Mutational analysis of an antibody Fv designed against 4-hydroxybenzoyl-CoA thioesterase

The target is 4-hydroxybenzoyl-CoA thioesterase from Actinomycetota: MSYVHTLRVRYGECDMQRVVFNANYFAYCDDAVDTWTRFALADELKKAGTTTDLHAVGFDFMLKTTQLTWHSPVKFGDTLDMKCEVSRWGNSSFDVAINGVVNGDSRFDAVITYVSVDPVTQRPAPIPTIVKEALSQ

Starting Fv, with heavy (H:) and light (L:) chains each numbered sequentially: VH: QVHLQQSGAELMKPGASVKISCKATGYNITKYDMEWVKQRPGHGLEWLGEINPQPNIAHYNEKFKGKATFTTDTSSNTAYMQLSSLTSEDSAVYYCSRFDFLDGLAYWGQGTSVTVSS VL: DIVMTQATPSIPVTPGESVSISCRSNKSLVASDGVTYLYWFLQRPGQSPRLLIFRASNRASGVPDRFSGSGSGTAFTLRISRVEAADVGIYFCLQSLDDVRTFGAGTKLELK

This is the structural model for those sequences.
């Protein structure tokens, strides 16, 4: 199943030609995944007494690699929909595929590899069962 | 059903290279990492490492870095392991594996015997 | 690397007996999620390994309830009640807590 993260492109994210700077696509993707993980784990976080702290459920993750392919520019004022899904499961890593869409037109695709880490040791650790379940829907 | 079918036994000369295939059926290999395991009599099982099939990023056990090289061909749904500069220490049975420990599942190929003769 | 130790290389058994196979780690296998990342495999003669127990104590599908895993932290036990001829083989523990997986050396179960 997929998650859709929506944002509106602001003036400060764009160059003089009113297109989004390449670096800001990474920030968009980070925001999408960050929001998705907390949304998907909302019930488990609430049981742990938080709305935002993934450490409370024994989880953290670090970005390892991003591959991003631009098809056409995202521009000032666009409403950008980012469709997110896990495209690969490893033991201690997973990939998130993101398709960025404006008015039905695919503007970019990204694949981001995350490493699951233990929040205490900060070393790679197995993906917790509750995380895999939450992100698999 | 998930199934991992490995290539047949290999008889090799010292110093040569060998490439072992592992064809997956019942799933798309891009969805899960593939693991490689070595088994010699008297040495038990040794984990060689794993590969993310796309974009072909491997993580090796340091003991085998430079000895083993992992690749995949997503169009044929097949993983490969190449062993280089073969010695008698490389004579073993090699397995490809997909560990789904969250779901309490582990899939193993049938094993490929590599024999390095002098 | 996490070192897995199976101190007993071979255990002779008579069918119908109960047996315990031990495995130890040099570091705790409990992660911050509260899960113990310890696994048991059986390799019968001429076969690939088969998963018996995942996460220290959970039986894999199709594994008879006479197999049970216990322990936490650094000390683990696989118990087999009412051993059968089909239980002959080598039993391996495996840790999958960190990014390098390591196996115990194995414990061979043999009929007397």
């Amino acid at each position: 199943m997929s998650y859709v993260h929506t944002l509106r492109v602001r003036y400060g994210e764009c160059d003089m030609q009113r297109v989004v700077f390449n670096a800001n696509y990474f920030a968009y993707c980070d925001d999408a995944v960050d929001t998705w993980t907390r949304f998907a784990l909302a019930d488990e976080l609430k049981k742990a007494g938080t709305t935002t702290d993934l450490h409370a459920v024994g989880f953290d993750f670090m970005l390892k690699t991003t591959q991003l392919t631009w098809h056409s520019p995202v521009k000032f004022g666009d409403t950008l929909d980012m469709k997110c899904e896990v495209s690969r499961w490893g033991n201690s890593s997973f990939d998130v595929a993101i398709n960025g869409v404006v008015n039905g037109d695919s503007r970019f695709d990204a694949v981001i590899t995350y490493v699951s880490v233990d929040p205490v040791t900060q070393r790679p650790a197995p993906i917790p069962t509750i995380v895999k379940e939450a992100l698999s829907q | 059903q998930v199934h991992l079918q490995q290539s047949g036994a290999e008889l090799m000369k010292p110093g040569a290279s060998v490439k072992i295939s592992c064809k997956a059926t019942g799933y798309n290999i891009t969805k899960y990492d593939m693991e490689w395991v070595k088994q010699r009599p008297g040495h038990g099982l040794e984990w060689l490492g794993e590969i993310n099939p796309q974009p072909n990023i491997a993580h090796y056990n340091e003991k085998f870095k430079g000895k083993a090289t992992f690749t995949t061909d997503t169009s044929s749904n097949t993983a490969y392991m190449q062993l280089s500069s073969l010695t008698s220490e490389d004579s073993a049975v090699y397995y490809c594996s997909r560990f789904d420990f969250l779901d309490g599942l582990a899939y193993w190929g049938q094993g490929t015997s590599v024999t390095v003769s002098s | 690397d996490i070192v897995m130790t199976q101190a007993t290389p071979s255990i002779p058994v008579t069918p119908g007996e109960s047996v315990s196979i031990s495995c130890r780690s040099n570091k705790s296998l409990v992660a911050s999620d509260g899960v113990t990342y310890l696994y048991w495999f059986l390799q019968r003669p001429g076969q690939s390994p088969r998963l018996l127990i995942f996460r220290a104590s959970n039986r894999a599908s199709g594994v008879p309830d006479r197999f049970s895993g216990s322990g936490s932290g650094t000390a683990f036990t696989l118990r087999i009640s009412r051993v059968e001829a089909a239980d002959v083989g080598i039993y391996f523990c495996l840790q999958s807590l960190d990014d390098v997986r390591t196996f115990g050396a194995g414990t061979k179960l043999e009929l007397k």

All structures and effects come from comparing computed models of the complex, and none is measured.

Step 1. L:Ser32Thr+L:Asp98Glu alters a CDR-L1 serine that hydrogen-bonds to target Asp118 and rests against Pro119, and a CDR-L3 aspartate that grazes target Pro124. Predicted binding is reduced, and the starting design remains the parent. The variant cannot be placed reliably on the target, so contacts do not explain the loss.

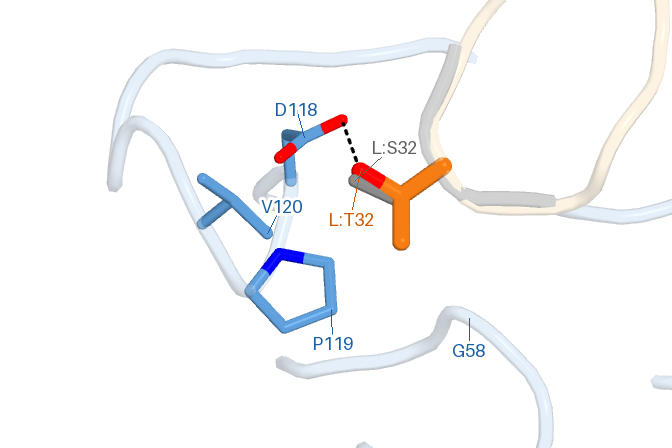
L:Ser32Thr, with the old side chain gray, the new one orange, and target Gly58, Asp118, Pro119 and Val120 blue. The close-ups each come from a single predicted structure, whose polar contacts are dashed; the text follows the consensus of the predictions, so the two can differ.

Step 2. H:Tyr32Trp+L:Ser32Lys enlarges a CDR-H1 ring lying against target Trp89 and replaces the serine bonded to target Asp118. The pair is predicted to destabilize the complex and is dropped. The binding mode is uncertain, although either larger side chain could crowd its site.

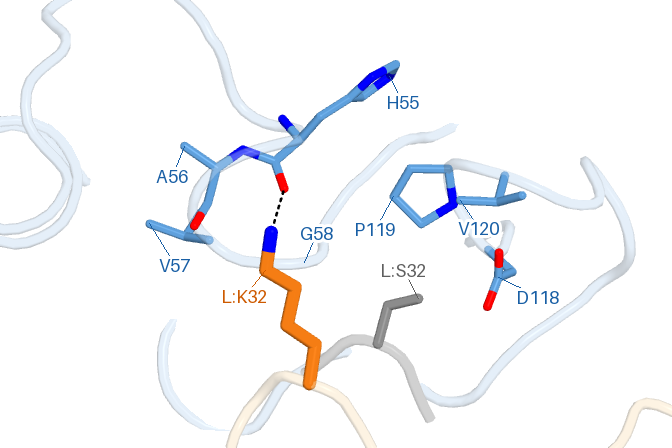
L:Ser32Lys near target Gly58, Asp118 and Pro119.

Step 3. H:Pro55Asn+H:Ile57Glu changes CDR-H2, where the proline leans on target Gln67 and the isoleucine has no lasting partner. Predicted binding is greatly improved, and both mutations enter the parent. H:Glu57 forms a salt bridge with target Lys64 and a hydrogen bond to Thr65, while H:Asn55 only brushes target Gln67 and Thr113. Giving this polar strand a charged partner probably helps, but removing the rigid proline may also contribute.

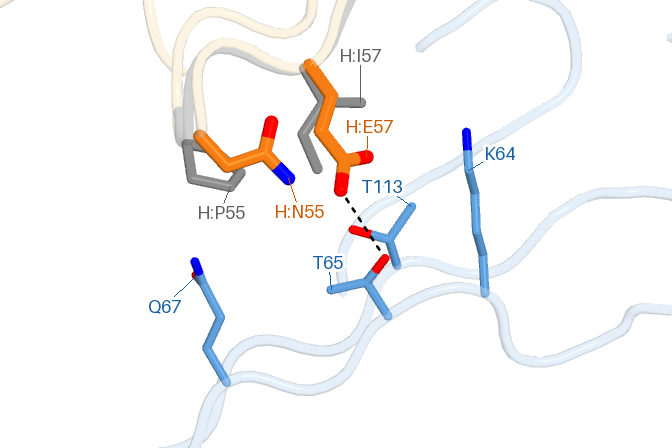
H:Pro55Asn+H:Ile57Glu with target Lys64, Thr65, Gln67 and Thr113.

Step 4. L:Ser32Ile+L:Ser96Asp replaces serines that hydrogen-bond to target Asp118 and Asn91, respectively. The combination is predicted to be severely damaging and is discarded. No dependable arrangement of the complex emerges. Losing both small hydroxyl side chains may be responsible.

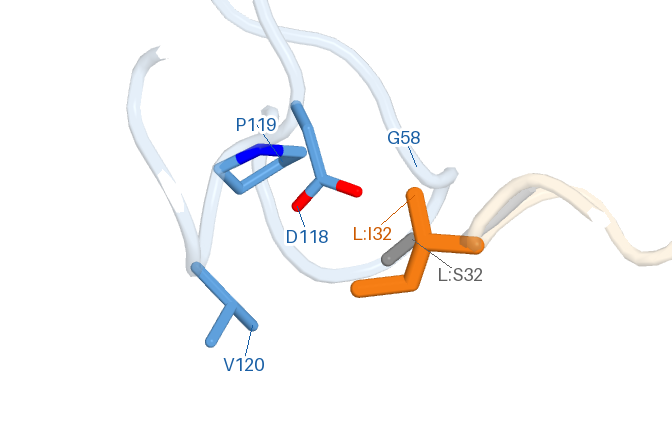
L:Ser32Ile beside target Gly58, Asp118 and Pro119.

Step 5. H:Asp33Ser+L:Ser32Asp removes the CDR-H1 acid paired with target Arg88 and introduces one at the serine facing target Asp118. Predicted binding is essentially unchanged, so the parent stays. H:Ser33 hydrogen-bonds to target Arg88 and, backbone to backbone, to Trp89. L:Asp32 still meets target Pro119 but lies near the like charge of Asp118. Elsewhere, H:Glu57 loses its salt bridge while settling against target Thr65, and L:Asp99 reaches target Pro124. These gains and losses may cancel.

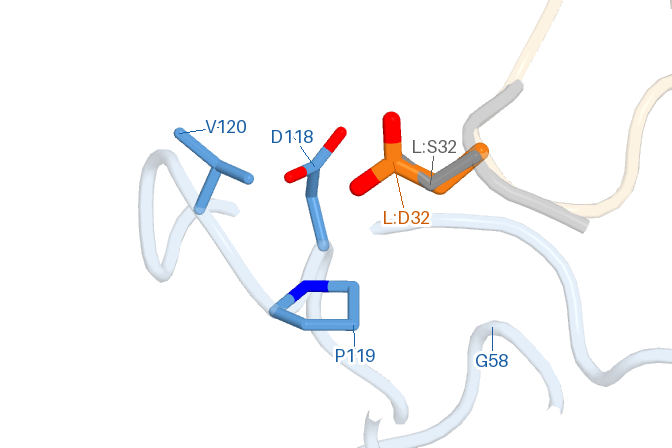
L:Ser32Asp with target Asp118, Pro119 and Val120.

Step 6. H:Leu102Glu+L:Asp98Ser replaces a CDR-H3 leucine resting on target Ile127 and Lys132, and an aspartate that skims target Asn91 and Pro124. The pair is predicted to be tolerated, with no clear gain, and is not kept. H:Glu102 contacts target Thr129 and forms a salt bridge with Lys132, and H:Asp33 meets target Gly90. The new charge pair may only offset the lost hydrophobic contact, or the light-chain mutation may mask a benefit.

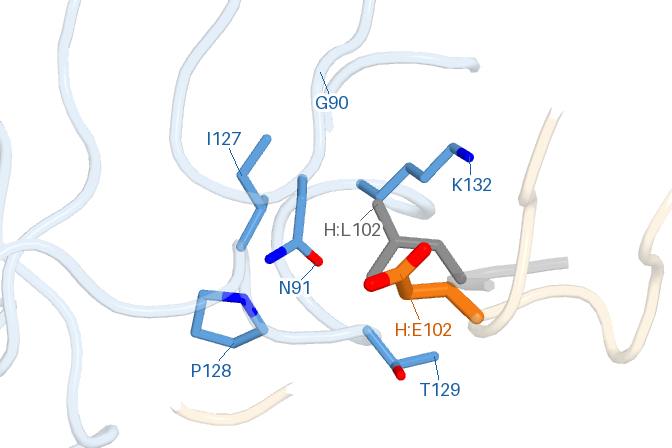
H:Leu102Glu near target Ile127, Thr129 and Lys132.

Step 7. H:Asp33Ile puts a branched hydrocarbon in place of the acid that forms a salt bridge with target Arg88. By the model, this variant is far less likely to bind, and it is rejected. Its placement is unresolved. Since serine is tolerated within the step 5 pair, target Arg88 seems to need a polar neighbor, though not necessarily a charged one.

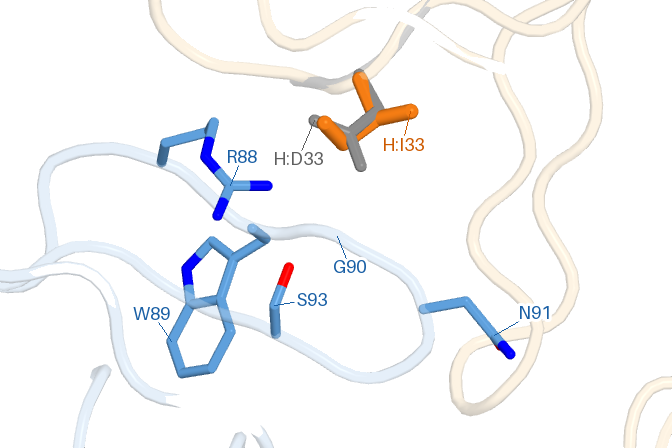
H:Asp33Ile laid onto the parent's pose, with target Arg88, Trp89 and Gly90.

Step 8. L:Ser96Pro alters the CDR-L3 serine that bonds to target Asn91 through both backbone and side chain. It is predicted to diminish binding, and serine is retained. The proline makes only glancing contact with target Pro126. H:Phe99 and H:Phe101 gain backbone hydrogen bonds to target Asn91, but L:Arg101 loses contact with that residue, as does L:Ser32 with target Pro119. Proline probably disturbs the light-chain contacts more than the heavy chain can make up for.

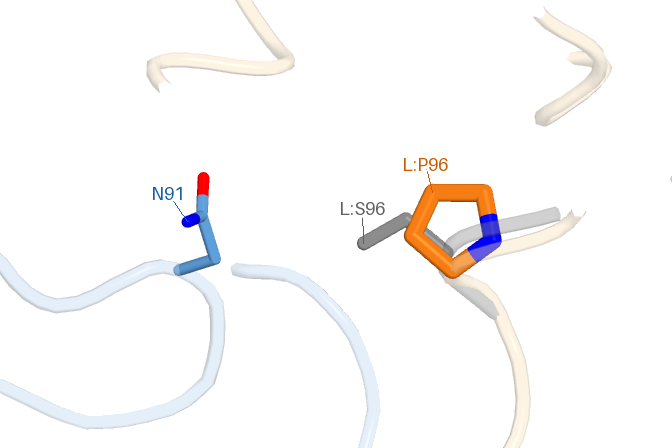
L:Ser96Pro beside target Asn91.

Step 9. H:Leu102Glu+L:Leu97Tyr replaces the leucine on target Ile127 and Lys132, and a CDR-L3 leucine lightly touching target Pro124, Ala125 and Pro126. Predicted binding is reduced, and the parent stands. H:Glu102 hydrogen-bonds to target Thr129 and lies against Lys132, L:Tyr97 merely grazes target Ala125 and Pro126, and L:Asp99 meets target Pro124. Comparison with step 6 casts suspicion on the bulky tyrosine, without isolating it.

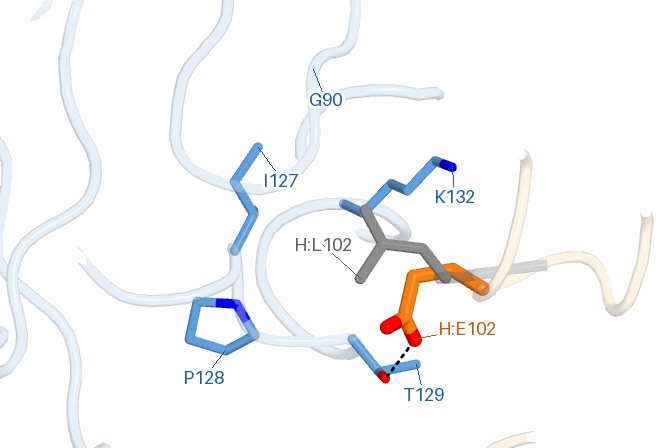
H:Leu102Glu with target Ile127, Pro128, Thr129 and Lys132.

Step 10. L:Ser32Ile, now alone, removes the hydroxyl beside target Asp118 and Pro119. It is predicted to destabilize the complex and is not carried forward. Isoleucine loses both partners and rests against target Gly58 instead, apparently a poor trade for the hydrogen bonds. The larger loss in step 4 suggests that L:Ser96Asp adds harm there.

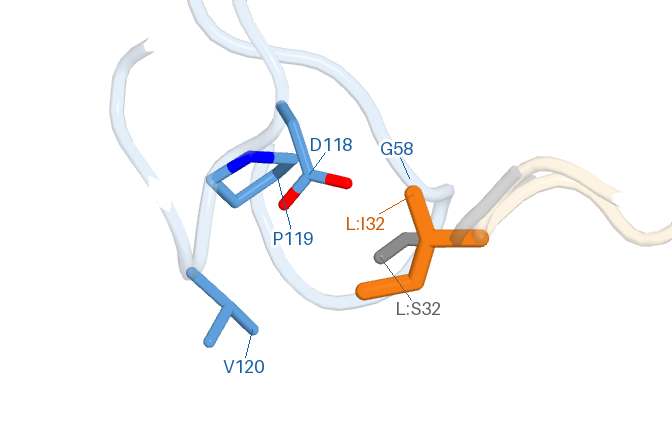
L:Ser32Ile near target Gly58, Asp118, Pro119 and Val120.

Step 11. H:Gln54Arg+L:Arg101Phe changes a CDR-H2 glutamine in marginal contact with target Gln67, Asp95 and Val111, and a CDR-L3 arginine lying against target Asn91. The pair is predicted to boost binding and joins the parent. H:Arg54 presses against target Val111 and L:Phe101 keeps the contact with target Asn91, although L:Ser96 loses its side-chain bond there. Arginine's longer reach or phenylalanine's flat, uncharged face could account for the gain.

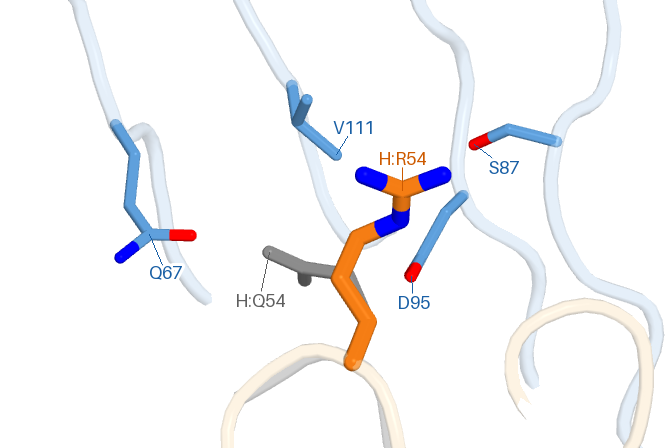
H:Gln54Arg with target Gln67, Ser87, Asp95 and Val111.

Step 12. L:Tyr37Trp+L:Phe101Gly enlarges the CDR-L1 ring on target Pro126 and removes the ring on target Asn91. Predicted binding is sharply reduced, and neither mutation is kept. Tryptophan still meets Pro126, but glycine has no persistent contact, and L:Ser32 loses its backbone bond to target Asp118. A gap beside Asn91, a loop displaced by tryptophan, or both may be the cause.

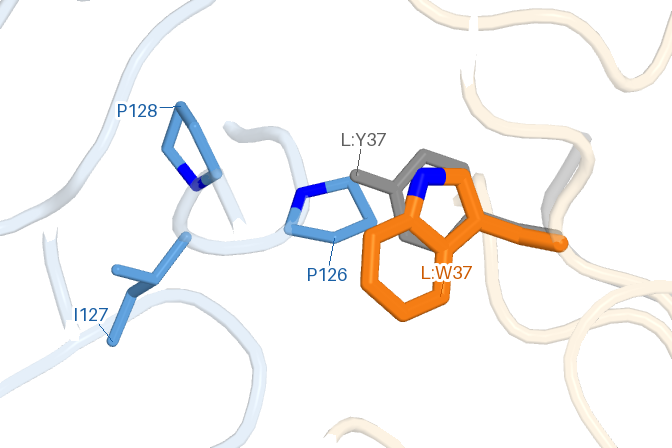
L:Tyr37Trp beside target Pro126, Ile127 and Pro128.

Step 13. H:Lys31Asp reverses the charge of a CDR-H1 residue whose backbone bonds to that of target Trp89. The mutation is predicted to be strongly damaging, so lysine stays. The backbone bond survives, and H:Arg54 even gains a hydrogen bond to the backbone of target Ser87. The contacts do not explain the result, though longer-range electrostatics might.

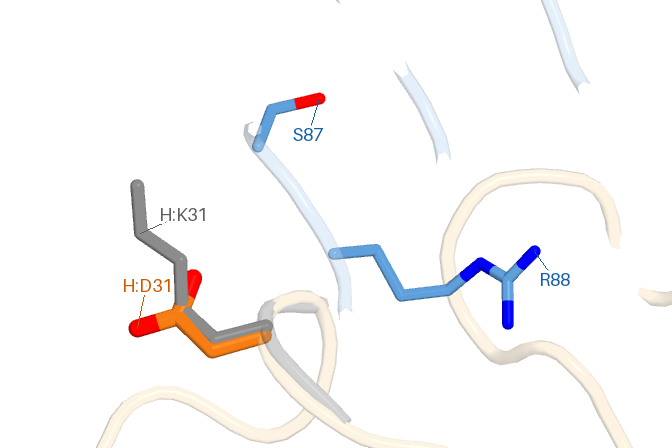
H:Lys31Asp near target Ser87 and Arg88.

Step 14. H:Leu102Glu by itself replaces the leucine against target Ile127 and Lys132. It is predicted to stabilize the complex and is adopted. The glutamate has no stable target partner, but H:Asp33 closes against target Arg88, and H:Phe99 against target Gly90 and Asn91. H:Lys31 and H:Tyr32 lose their contacts with target Trp89, and H:Asp100 its salt bridge with target Lys132. The benefit therefore seems to come from a shift of the interface. It probably depends on context, since steps 6 and 9 have an earlier parent and a second mutation.

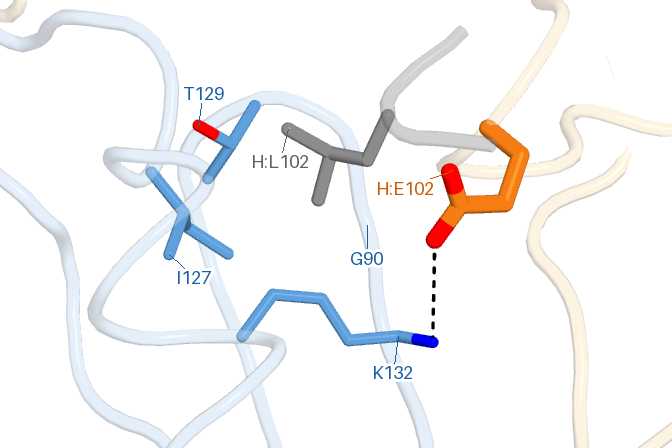
H:Leu102Glu with target Gly90, Ile127, Thr129 and Lys132.

The best design overall carries H:Gln54Arg+H:Pro55Asn+H:Ile57Glu+H:Leu102Glu+L:Arg101Phe and is predicted to bind far better than the start: VH: QVHLQQSGAELMKPGASVKISCKATGYNITKYDMEWVKQRPGHGLEWLGEINPRNNEAHYNEKFKGKATFTTDTSSNTAYMQLSSLTSEDSAVYYCSRFDFEDGLAYWGQGTSVTVSS VL: DIVMTQATPSIPVTPGESVSISCRSNKSLVASDGVTYLYWFLQRPGQSPRLLIFRASNRASGVPDRFSGSGSGTAFTLRISRVEAADVGIYFCLQSLDDVFTFGAGTKLELK

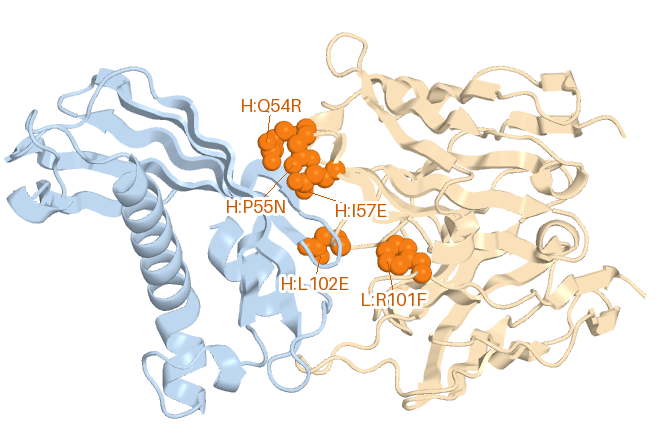
The final complex, with the target pale blue, the binder pale orange, and side chains that differ from the start as orange spheres.

The predictions favor polar and charged heavy-chain side chains facing the target's strands. In the final model, H:Asp33 forms a salt bridge with target Arg88, while H:Asn52 lies against that arginine and hydrogen-bonds to target Asp95. H:Arg54 pairs with target Asp95, bonds to Gln67 and Thr113, and covers Val111. H:Glu57 hydrogen-bonds to target Thr65.

Against the target's loops, the predictions mostly favor aromatic and hydrophobic groups: H:Phe99 and L:Phe101 at target Asn91, L:Tyr37 and L:Leu97 at target Pro126, and H:Phe101 at target Ile127 and the adjoining helix. Small polar residues complete the interface, with L:Ser96 bonding through its backbone to target Asn91, and L:Ser32 and L:Asp33 to the backbones of target Gly58 and Thr129, respectively. H:Glu102 is favored in this setting despite lacking a steady contact.

The models disfavor isoleucine in place of H:Asp33 or L:Ser32, proline in place of L:Ser96, and aspartate in place of H:Lys31. On the weaker evidence of paired mutations, they also argue against enlarging H:Tyr32, L:Tyr37 or L:Leu97, and against removing the ring of L:Phe101.